The target was Peptidase E from Portibacter, possibly a single domain of it.

Target sequence: MSHISYNEEHHRIEIQNRIFYDDLEKSLRISLDNEKFDILKPEESNLDYDSLFQDYNNRNFEIAINDSPIELSLLEYEIKDDAIVMYLFKSDVPKINTLKVFSHILFEIFDDQDNVVSVQVNKKRKSKKFSYDSKPLEIEVN

Starting nanobody, numbered sequentially along the chain: QVQLVESGGGLVQAGGSLRLSCAASGSTYTIPRMGWYRQAPGKQRELVAAINILGLTDYADSVKGRFTLSRDNAKNTVYLQMNSLKPEDTAVYYCNVRSKGEYWGQGTQVTVSS

Here is the predicted structure of the unmutated complex.
């Protein structure tokens, strides 16, 4: 489950991505070629988990503002029950005329993965379920 | 299944340019992420560049500013423009797609002579 909002006061796009941490761990074990990677034990690793999660989101969770793709920064993450919640943002966002979104999180792991994304920008709200056949979600914010 | 066809490799002098292309066939959908890896003899395969469906591009530090990756979503094709080539760019370059599985091209040799 993903949520995108625009913080008009700070000119910032804010993202919350929530997925099962076992699923993210499985994907990262494959991409790192490391079967022993443990998502719950950052203190026992020499890997930069913030960078791993930031890079994963930039590879698999796409946003374009006015037809220009943006790069997301990880603010923080937390483990809640069986999920990881990752908080990302982009600052200094120009006036948004169009917003495009495409989520392919975990598509590399599961053939039947569906990603639900909810977007709220100003007074507009849209949601979409992404599968392999999906087109990007497009919102005109005029 | 997805098949990857690479072209554009070859021998070039240092400072020269090459343009690689990779076309993905057999897919009924636009591939979310496509890219290039390279492998020099005795070294591990490494990311060169990758591009997402909305255009965000990721480059290895060693090629930033010299290589430009672009894609044509309608053709599921990526293009790697390689400028200011150096001998250390010598490698076999592999097209890569990771979608409903991982697919690799057969590789194309790029050789940069000093």
């Amino acid at each position: 489950m993903s949520h995108i909002s625009y913080n008009e006061e700070h000119h910032r796009i804010e993202i919350q991505n929530r997925i099962f941490y076992d699923d993210l761990e499985k994907s990262l074990r494959i991409s790192l070629d490391n079967e022993k990677f443990d998502i719950l034990k950052p203190e026992e690793s020499n890997l930069d988990y913030d960078s791993l999660f930031q890079d994963y989101n930039n590879r698999n969770f796409e946003i374009a503002i006015n037809d220009s793709p943006i790069e997301l920064s990880l603010l923080e993450y937390e483990i809640k029950d069986d999920a990881i919640v990752m908080y990302l943002f982009k600052s200094d966002v120009p006036k948004i005329n169009t917003l495009k979104v495409f989520s392919h999180i975990l598509f590399e792991i599961f053939d039947d993965q569906d990603n639900v994304v909810s977007v709220q920008v100003n007074k507009k709200r849209k949601s979409k379920k992404f599968s392999y056949d999906s087109k990007p979600l497009e919102i005109e914010v005029n | 299944q997805v098949q990857l066809v690479e072209s554009g490799g070859g021998l070039v002098q240092a400072g020269g340019s090459l343009r690689l292309s990779c076309a993905a066939s057999g897919s009924t959908y636009t591939i979310p992420r496509m890219g290039w890896y390279r492998q020099a003899p005795g070294k591990q395969r490494e990311l060169v560049a990758a591009i997402n469906i909305l255009g965000l591009t990721d480059y290895a530090d060693s090629v930033k500013g010299r290589f430009t990756l672009s894609r044509d979503n309608a053709k599921n094709t990526v293009y790697l423009q390689m400028n200011s080539l150096k001998p250390e760019d010598t490698a076999v370059y592999y097209c890569n797609v990771r979608s409903k599985g991982e697919y690799w091209g057969q590789g194309t040799q790029v050789t940069v002579s000093s």

All structures and binding effects described here were computed, and none was measured in a laboratory.

In the first trial, predicted binding after Tyr29Leu+Leu54Ile+Arg98Trp deteriorated sharply from the starting design. In the binder's CDR1, Tyr29 had rested on target Tyr132, and in CDR3, Arg98 had touched target Glu108. Leu54 in CDR2 had nestled among target Glu62, Ile63, Ala64, Lys100, Val101 and Pro136, with a backbone hydrogen bond to Glu62. Isoleucine branches nearer the backbone and may have fitted poorly there, but the variant had no reliable pose to inspect.

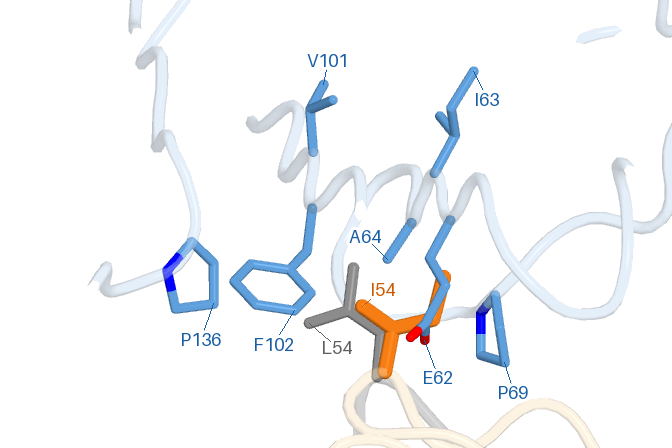
Leu54Ile overlaid on the earlier pose near target Glu62, Ile63 and Val101, with the old side chain gray, the new one orange and target residues blue. Here and below, any dashes link polar atoms that lie close in one sampled model; a bond that most other predictions lack is treated as absent in the text.

Compared with the starting design, still the current lead, Arg33Gly+Asn52Ala+Leu56Ile produced looser predicted binding. Binder position 33 lost its packing on target Arg59, and alanine at 52 could not keep asparagine's hydrogen bonds to the backbone of target Asn58 and Arg59. Binder Leu54 also slipped off target Ile63 and Ala64. New hydrogen bonds, from binder Ile56 to target Glu62 and binder Tyr37 to target Arg59, apparently did not compensate.

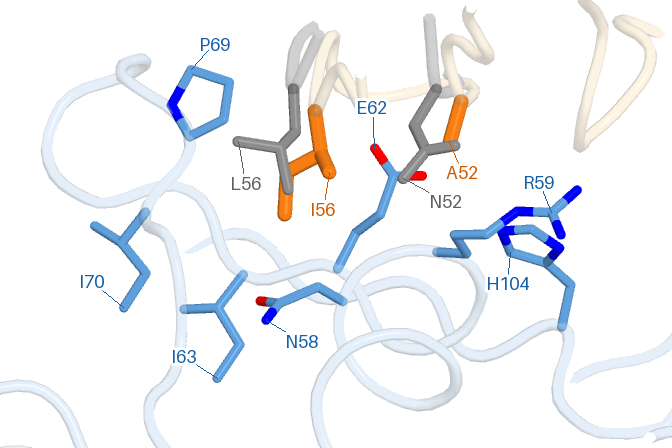
Leu56Ile and Asn52Ala beside target Asn58, Arg59, Glu62 and Pro69.

The modelled interaction of the Arg33Lys+Ile53Lys variant lost much of its strength, and no dependable pose emerged. Binder Ile53 had leaned on target Phe102 and made a backbone hydrogen bond to target Glu62. Lysine kept the charge at 33 but added one at 53, plausibly a poor exchange for a hydrophobic contact.

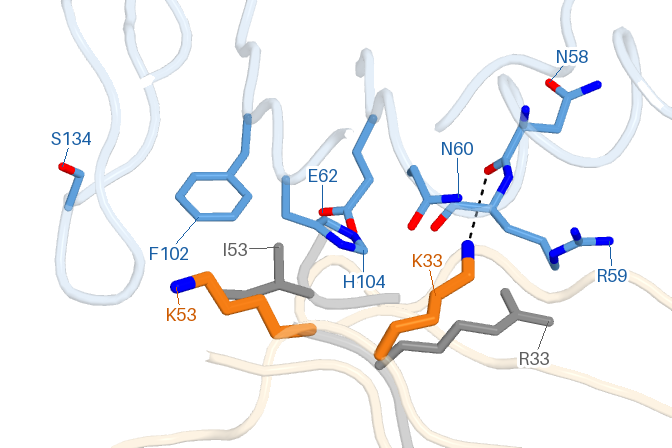
Arg33Lys and Ile53Lys near target Arg59, Glu62 and Phe102.

Gly55Leu+Leu56Trp+Lys100Met probably impaired binding severely, as the binder could not be placed with confidence. Its Gly55 had grazed target Glu62 and Pro69, its Leu56 had lain against target Asn58 and Pro69, and its Lys100 against target Tyr132. Enlarging two neighboring residues may have crowded CDR2.

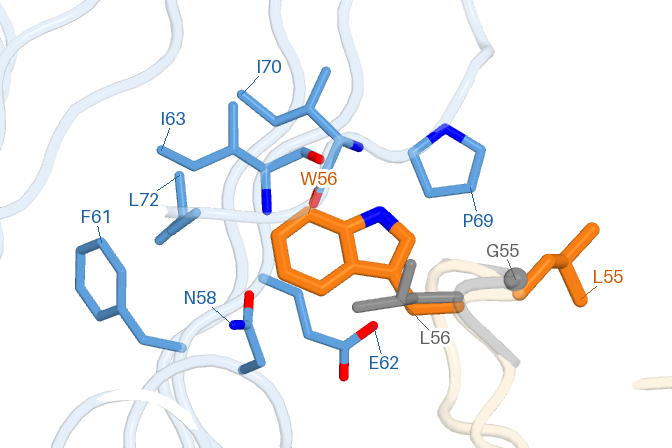
Leu56Trp and Gly55Leu overlaid on the earlier pose near target Asn58, Glu62 and Pro69.

With Tyr29Val+Arg33Ile+Leu54Ile, the predicted interaction suffered badly, again without a credible pose. Valine removed the binder's aromatic ring from beside target Tyr132, and isoleucine shortened the side chain that had reached target Arg59. Leu54Ile recurred here, which cast suspicion on it without isolating it.

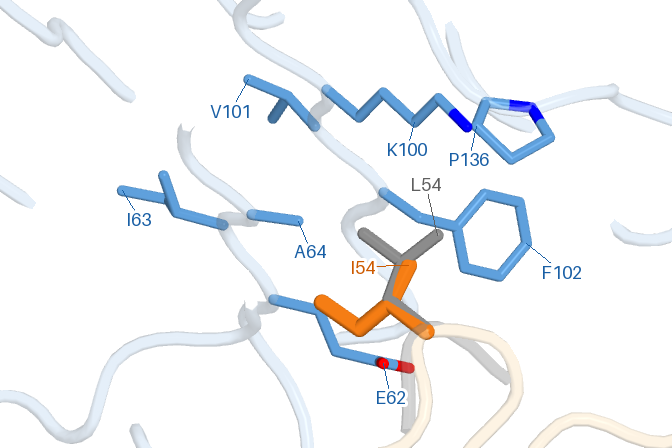
Leu54Ile overlaid on the earlier pose among target Ala64, Lys100, Val101 and Pro136.

Computed binding after Ile53Leu+Leu54Trp deteriorated greatly. Both binder residues stayed hydrophobic, yet the pose became uncertain. The surface around target Ile63, Val101 and Phe102 may have needed a particular shape, with tryptophan too large for the space leucine had filled.

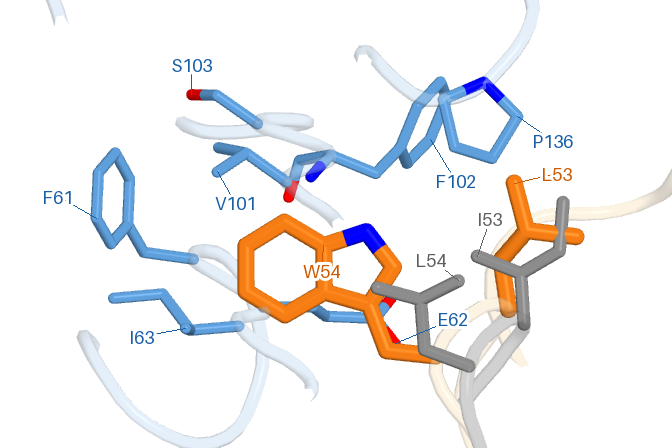
Leu54Trp and Ile53Leu overlaid on the earlier pose near target Ile63, Val101 and Phe102.

Arg33Met+Ser99Arg gave looser predicted binding than the current lead. Binder Met33 packed on target Arg59 and His104, and Arg99 hydrogen-bonded to target Tyr132, which serine had only brushed. Binder Asp58 also gained a salt bridge to target Arg59. However, binder Leu54 lost target Val101, and binder Lys100 moved from target Tyr132 to Asp111, so the added polar contacts may have cost useful packing.

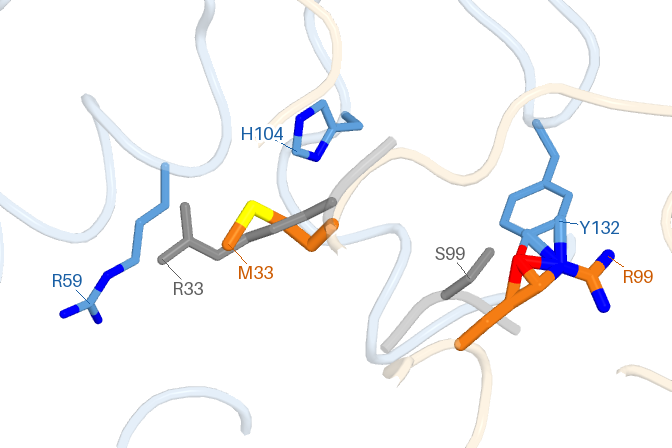
Arg33Met and Ser99Arg with target Arg59, His104 and Tyr132.

The Leu56Phe+Ser99Leu variant lost a great deal of predicted strength and had no trustworthy pose. It put a rigid ring where binder Leu56 had met target Asn58 and Pro69, and a larger hydrophobic group where Ser99 had skimmed target Phe107, Glu108 and Tyr132. Either could have crowded the interface.

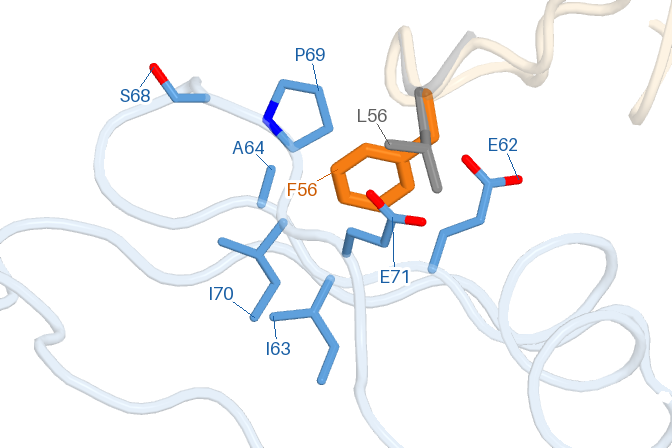
Leu56Phe overlaid on the earlier pose near target Glu62, Pro69 and Ile70.

Leu54Phe+Gly55Asn probably impaired binding heavily, and the binder's placement was unresolved. Phenylalanine may have been too broad for leucine's site by target Ile63 and Val101. Glycine also permits backbone angles that other residues find costly, so replacing it might have strained CDR2.

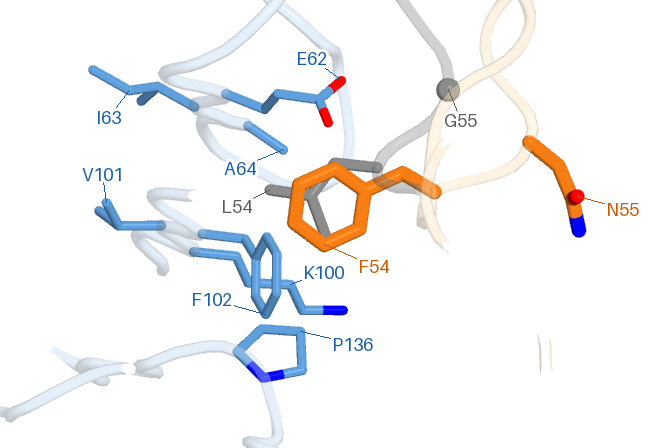
Leu54Phe and Gly55Asn near target Glu62, Ile63, Ala64 and Val101.

The modelled interaction between the target and the Tyr29Val+Leu56Ile variant suffered greatly, leaving no convincing pose. Leu56Ile had been compatible with a pose in the second trial. That pointed tentatively to the loss of binder Tyr29's ring against target Tyr132, although the accompanying substitutions differed.

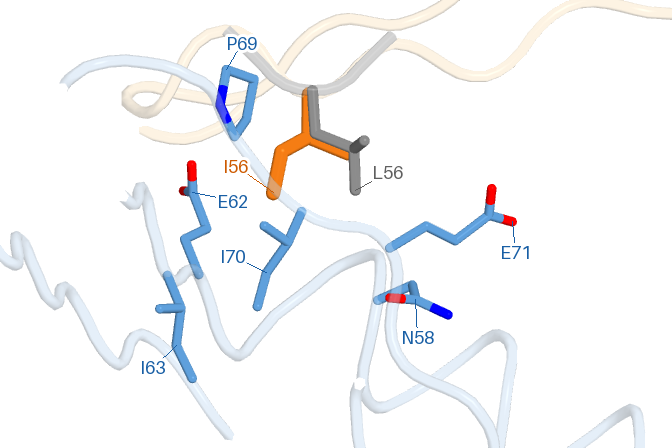
Leu56Ile overlaid on the earlier pose near target Asn58, Glu62 and Pro69.

Predicted binding after Asn52Val+Arg98Lys improved, and this variant became the current lead. Binder Val52 gave up asparagine's hydrogen bonds to the target backbone and packed against target Arg59 and Glu62, whose side chains have nonpolar stretches. Binder Lys98 made no lasting contact, whereas arginine had touched target Glu108. These contacts did not clearly explain the gain or assign it to either substitution.

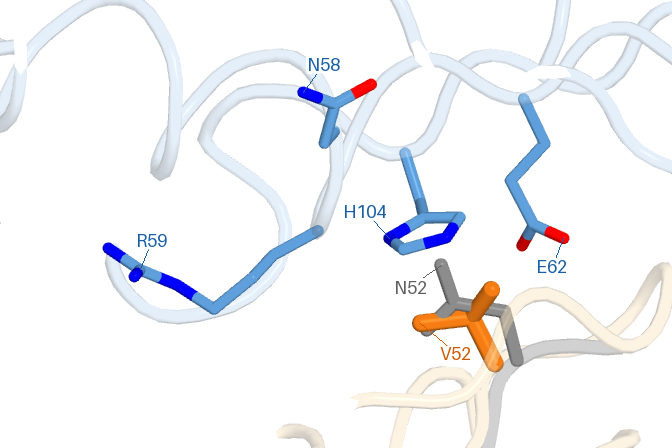
Asn52Val beside target Asn58, Arg59, Glu62 and His104.

Pro32Ile+Val52Asn+Thr57Ala, made on that new lead, produced tighter predicted binding and was carried forward with Lys98 retained. Binder Pro32 had packed only on target His104, but isoleucine also reached Phe102, Phe107 and Tyr132, an aromatic patch well suited to a branched hydrophobic group. Nearby, binder Thr30 gained packing on target Phe102 and hydrogen bonds to the backbone of target Tyr132.

The restored binder Asn52 hydrogen-bonded to the backbone of target Arg59, while position 57 had no stable contact before or after. Some contacts disappeared, including binder Arg33's packing on target Arg59. The closer fit of CDR1 was a likely source of the gain, though no variant isolated it.

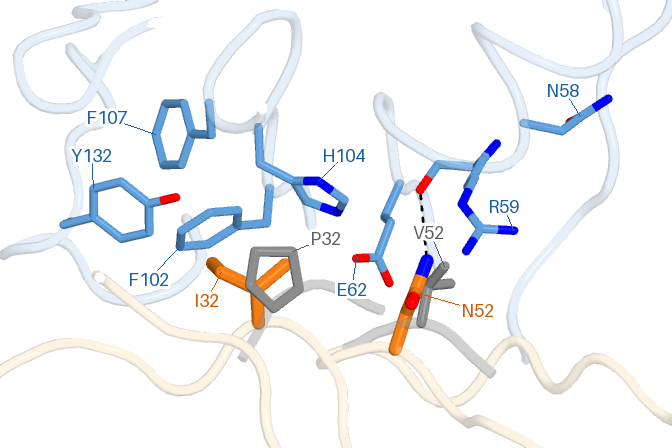
Pro32Ile and Val52Asn with target Arg59, Glu62, Phe102, His104, Phe107 and Tyr132.

Against this lead, the Tyr29Asp+Ile53His+Lys100Phe variant lost much of its computed strength and lacked a reliable pose. Binder Tyr29 had packed on target Tyr132 and Asp133, so aspartate risked repulsion. Histidine made binder position 53 more polar beside target Phe102 and Pro136, and phenylalanine removed the binder's positive charge near target Asp111.

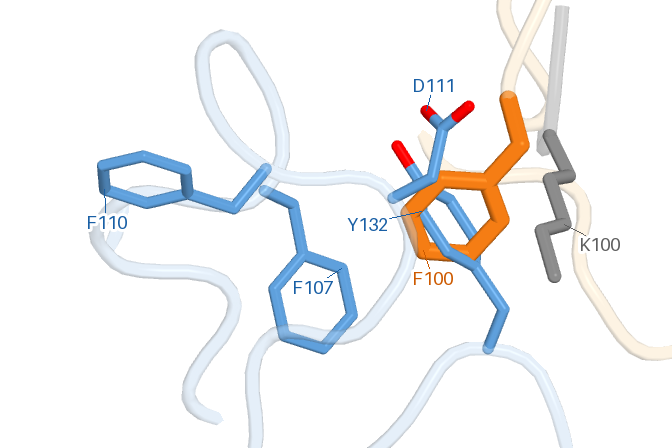
Lys100Phe overlaid on the earlier pose near target Phe107, Asp111 and Tyr132.

Tyr29Gly+Thr30Arg probably impaired binding, and the pose shifted. Binder Gly29 scarcely reached target Tyr132, while Arg30 kept hydrogen bonds to the backbone of target Tyr132 and Ser134 but lost threonine's packing on Phe102. Binder Arg33 gained a salt bridge to target Glu62, yet Asn52 and Leu54 lost their hydrogen bonds to the target. Changing CDR1 seemed to have unsettled CDR2 as well.

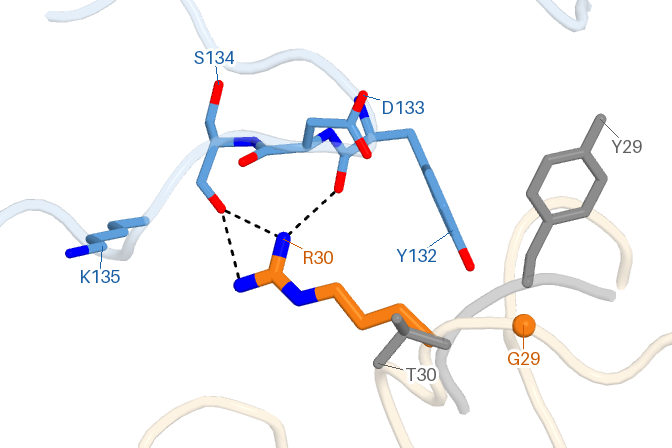
Thr30Arg and Tyr29Gly near target Tyr132, Asp133 and Ser134, with the old binder overlaid on the new pose.

With Thr30His+Ser99Phe+Lys100Phe, the predicted interaction suffered severely and no clear pose remained. All three binder positions had contacted target Tyr132, with Thr30 and Ser99 forming hydrogen bonds. Placing three rings around that residue may have overfilled the space.

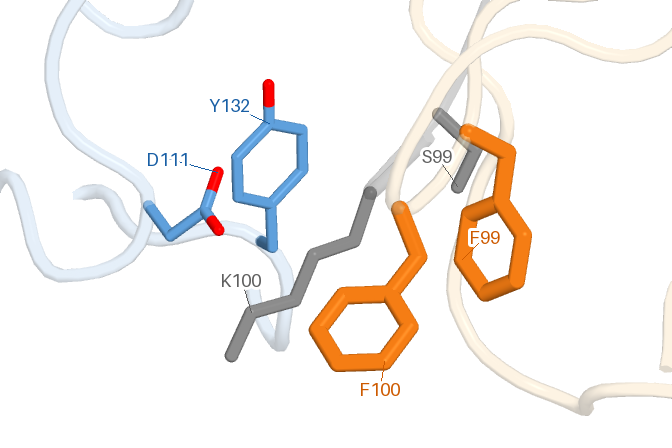
Lys100Phe and Ser99Phe overlaid on the earlier pose near target Asp111 and Tyr132.

Modelled binding after Gly55Ala+Asp58Asn deteriorated sharply. Binder Ala55 still grazed target Pro69, though no longer Glu62, and binder position 58 had no persistent contact in either form. Such small contact changes did not explain the drop. Losing glycine's flexibility or aspartate's charge might have contributed.

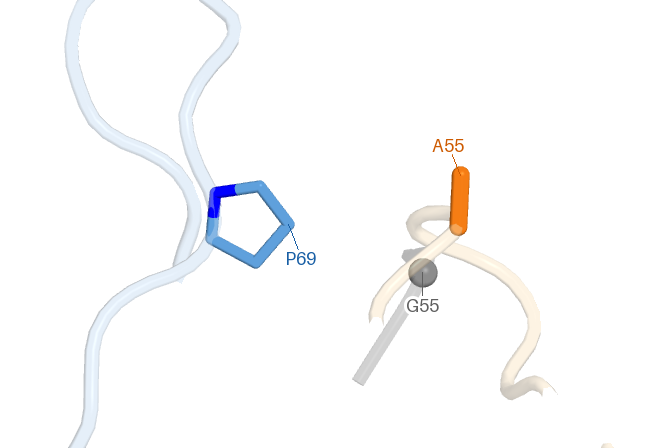
Gly55Ala beside target Pro69.

Thr30Ile+Arg33Ala produced about the same predicted binding as the current lead, which was kept. Binder Ile30 packed on target Phe102 and Tyr132 and retained the backbone-to-backbone hydrogen bond with Tyr132, but lost threonine's other hydrogen bonds. Alanine at 33 removed a positive charge close to target Arg59. Extra packing and reduced repulsion may have offset the lost bonds.

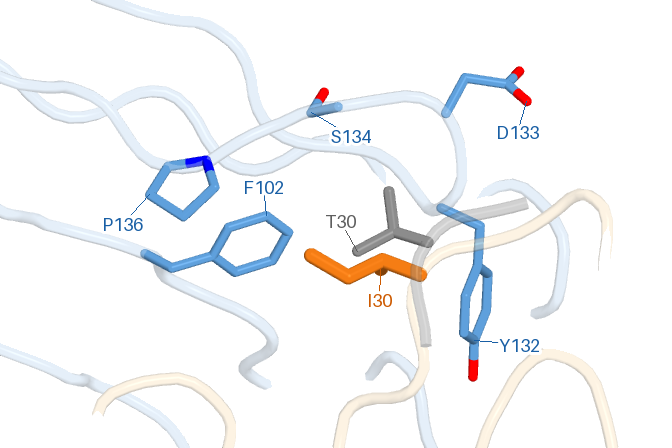
Thr30Ile with target Phe102, Tyr132 and Ser134.

The Thr30Ser+Gly55Leu variant lost much of the lead's predicted strength and yielded no dependable pose. Serine kept the hydroxyl of binder Thr30 but dropped a methyl group that may have helped it pack on target Phe102. Leucine added bulk near target Glu62 and Pro69, and every other variant replacing binder Gly55 had also fared badly.

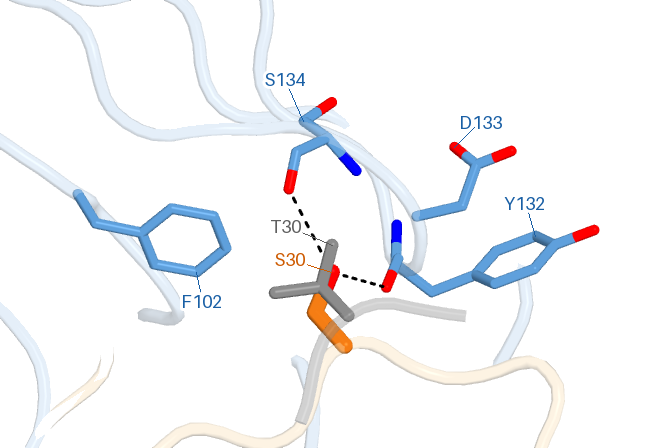
Thr30Ser near target Phe102, Tyr132, Asp133 and Ser134.

The best design overall came from the twelfth trial and differed from the start by Pro32Ile+Thr57Ala+Arg98Lys. Its predicted binding was far better than the starting design's, with moderate confidence in the modelled interface.

Final sequence: QVQLVESGGGLVQAGGSLRLSCAASGSTYTIIRMGWYRQAPGKQRELVAAINILGLADYADSVKGRFTLSRDNAKNTVYLQMNSLKPEDTAVYYCNVKSKGEYWGQGTQVTVSS

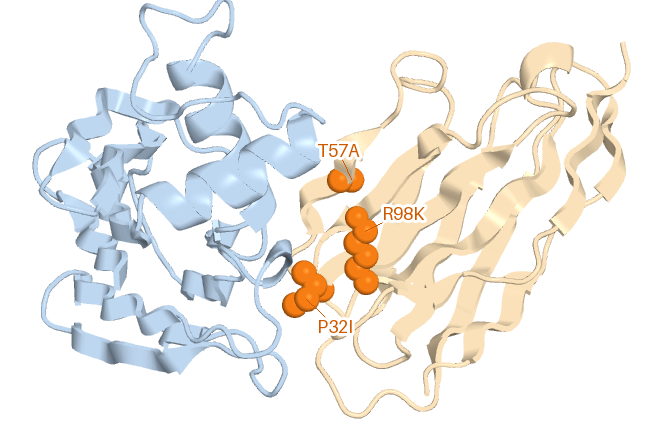
The final complex, with the target pale blue, the binder pale orange and side chains that differ from the start as orange spheres.

The predictions favored a binder that covered two neighboring parts of this target. On the patch formed by target Phe102, His104, Phe107 and Tyr132, they favored a branched hydrophobic residue at binder position 32, tyrosine at 29, and threonine or possibly isoleucine at 30. Along target Glu62 to Ala64 and Lys100 to Phe102, they favored keeping binder Ile53, Leu54 and Gly55, with Leu56 against target Pro69. Both asparagine and valine at binder position 52 appeared in improved designs. In CDR3, a small Ser99 and a positive Lys100 suited the area around target Tyr132 and Asp111.

The predictions argued against bulky rings at binder positions 54, 56, 99 and 100, polar or charged residues at 53, removing the ring at 29, and replacing Gly55. Added salt bridges did not rescue variants that loosened Leu54's contacts. Because every trial combined substitutions, each preference for a single position remained an inference.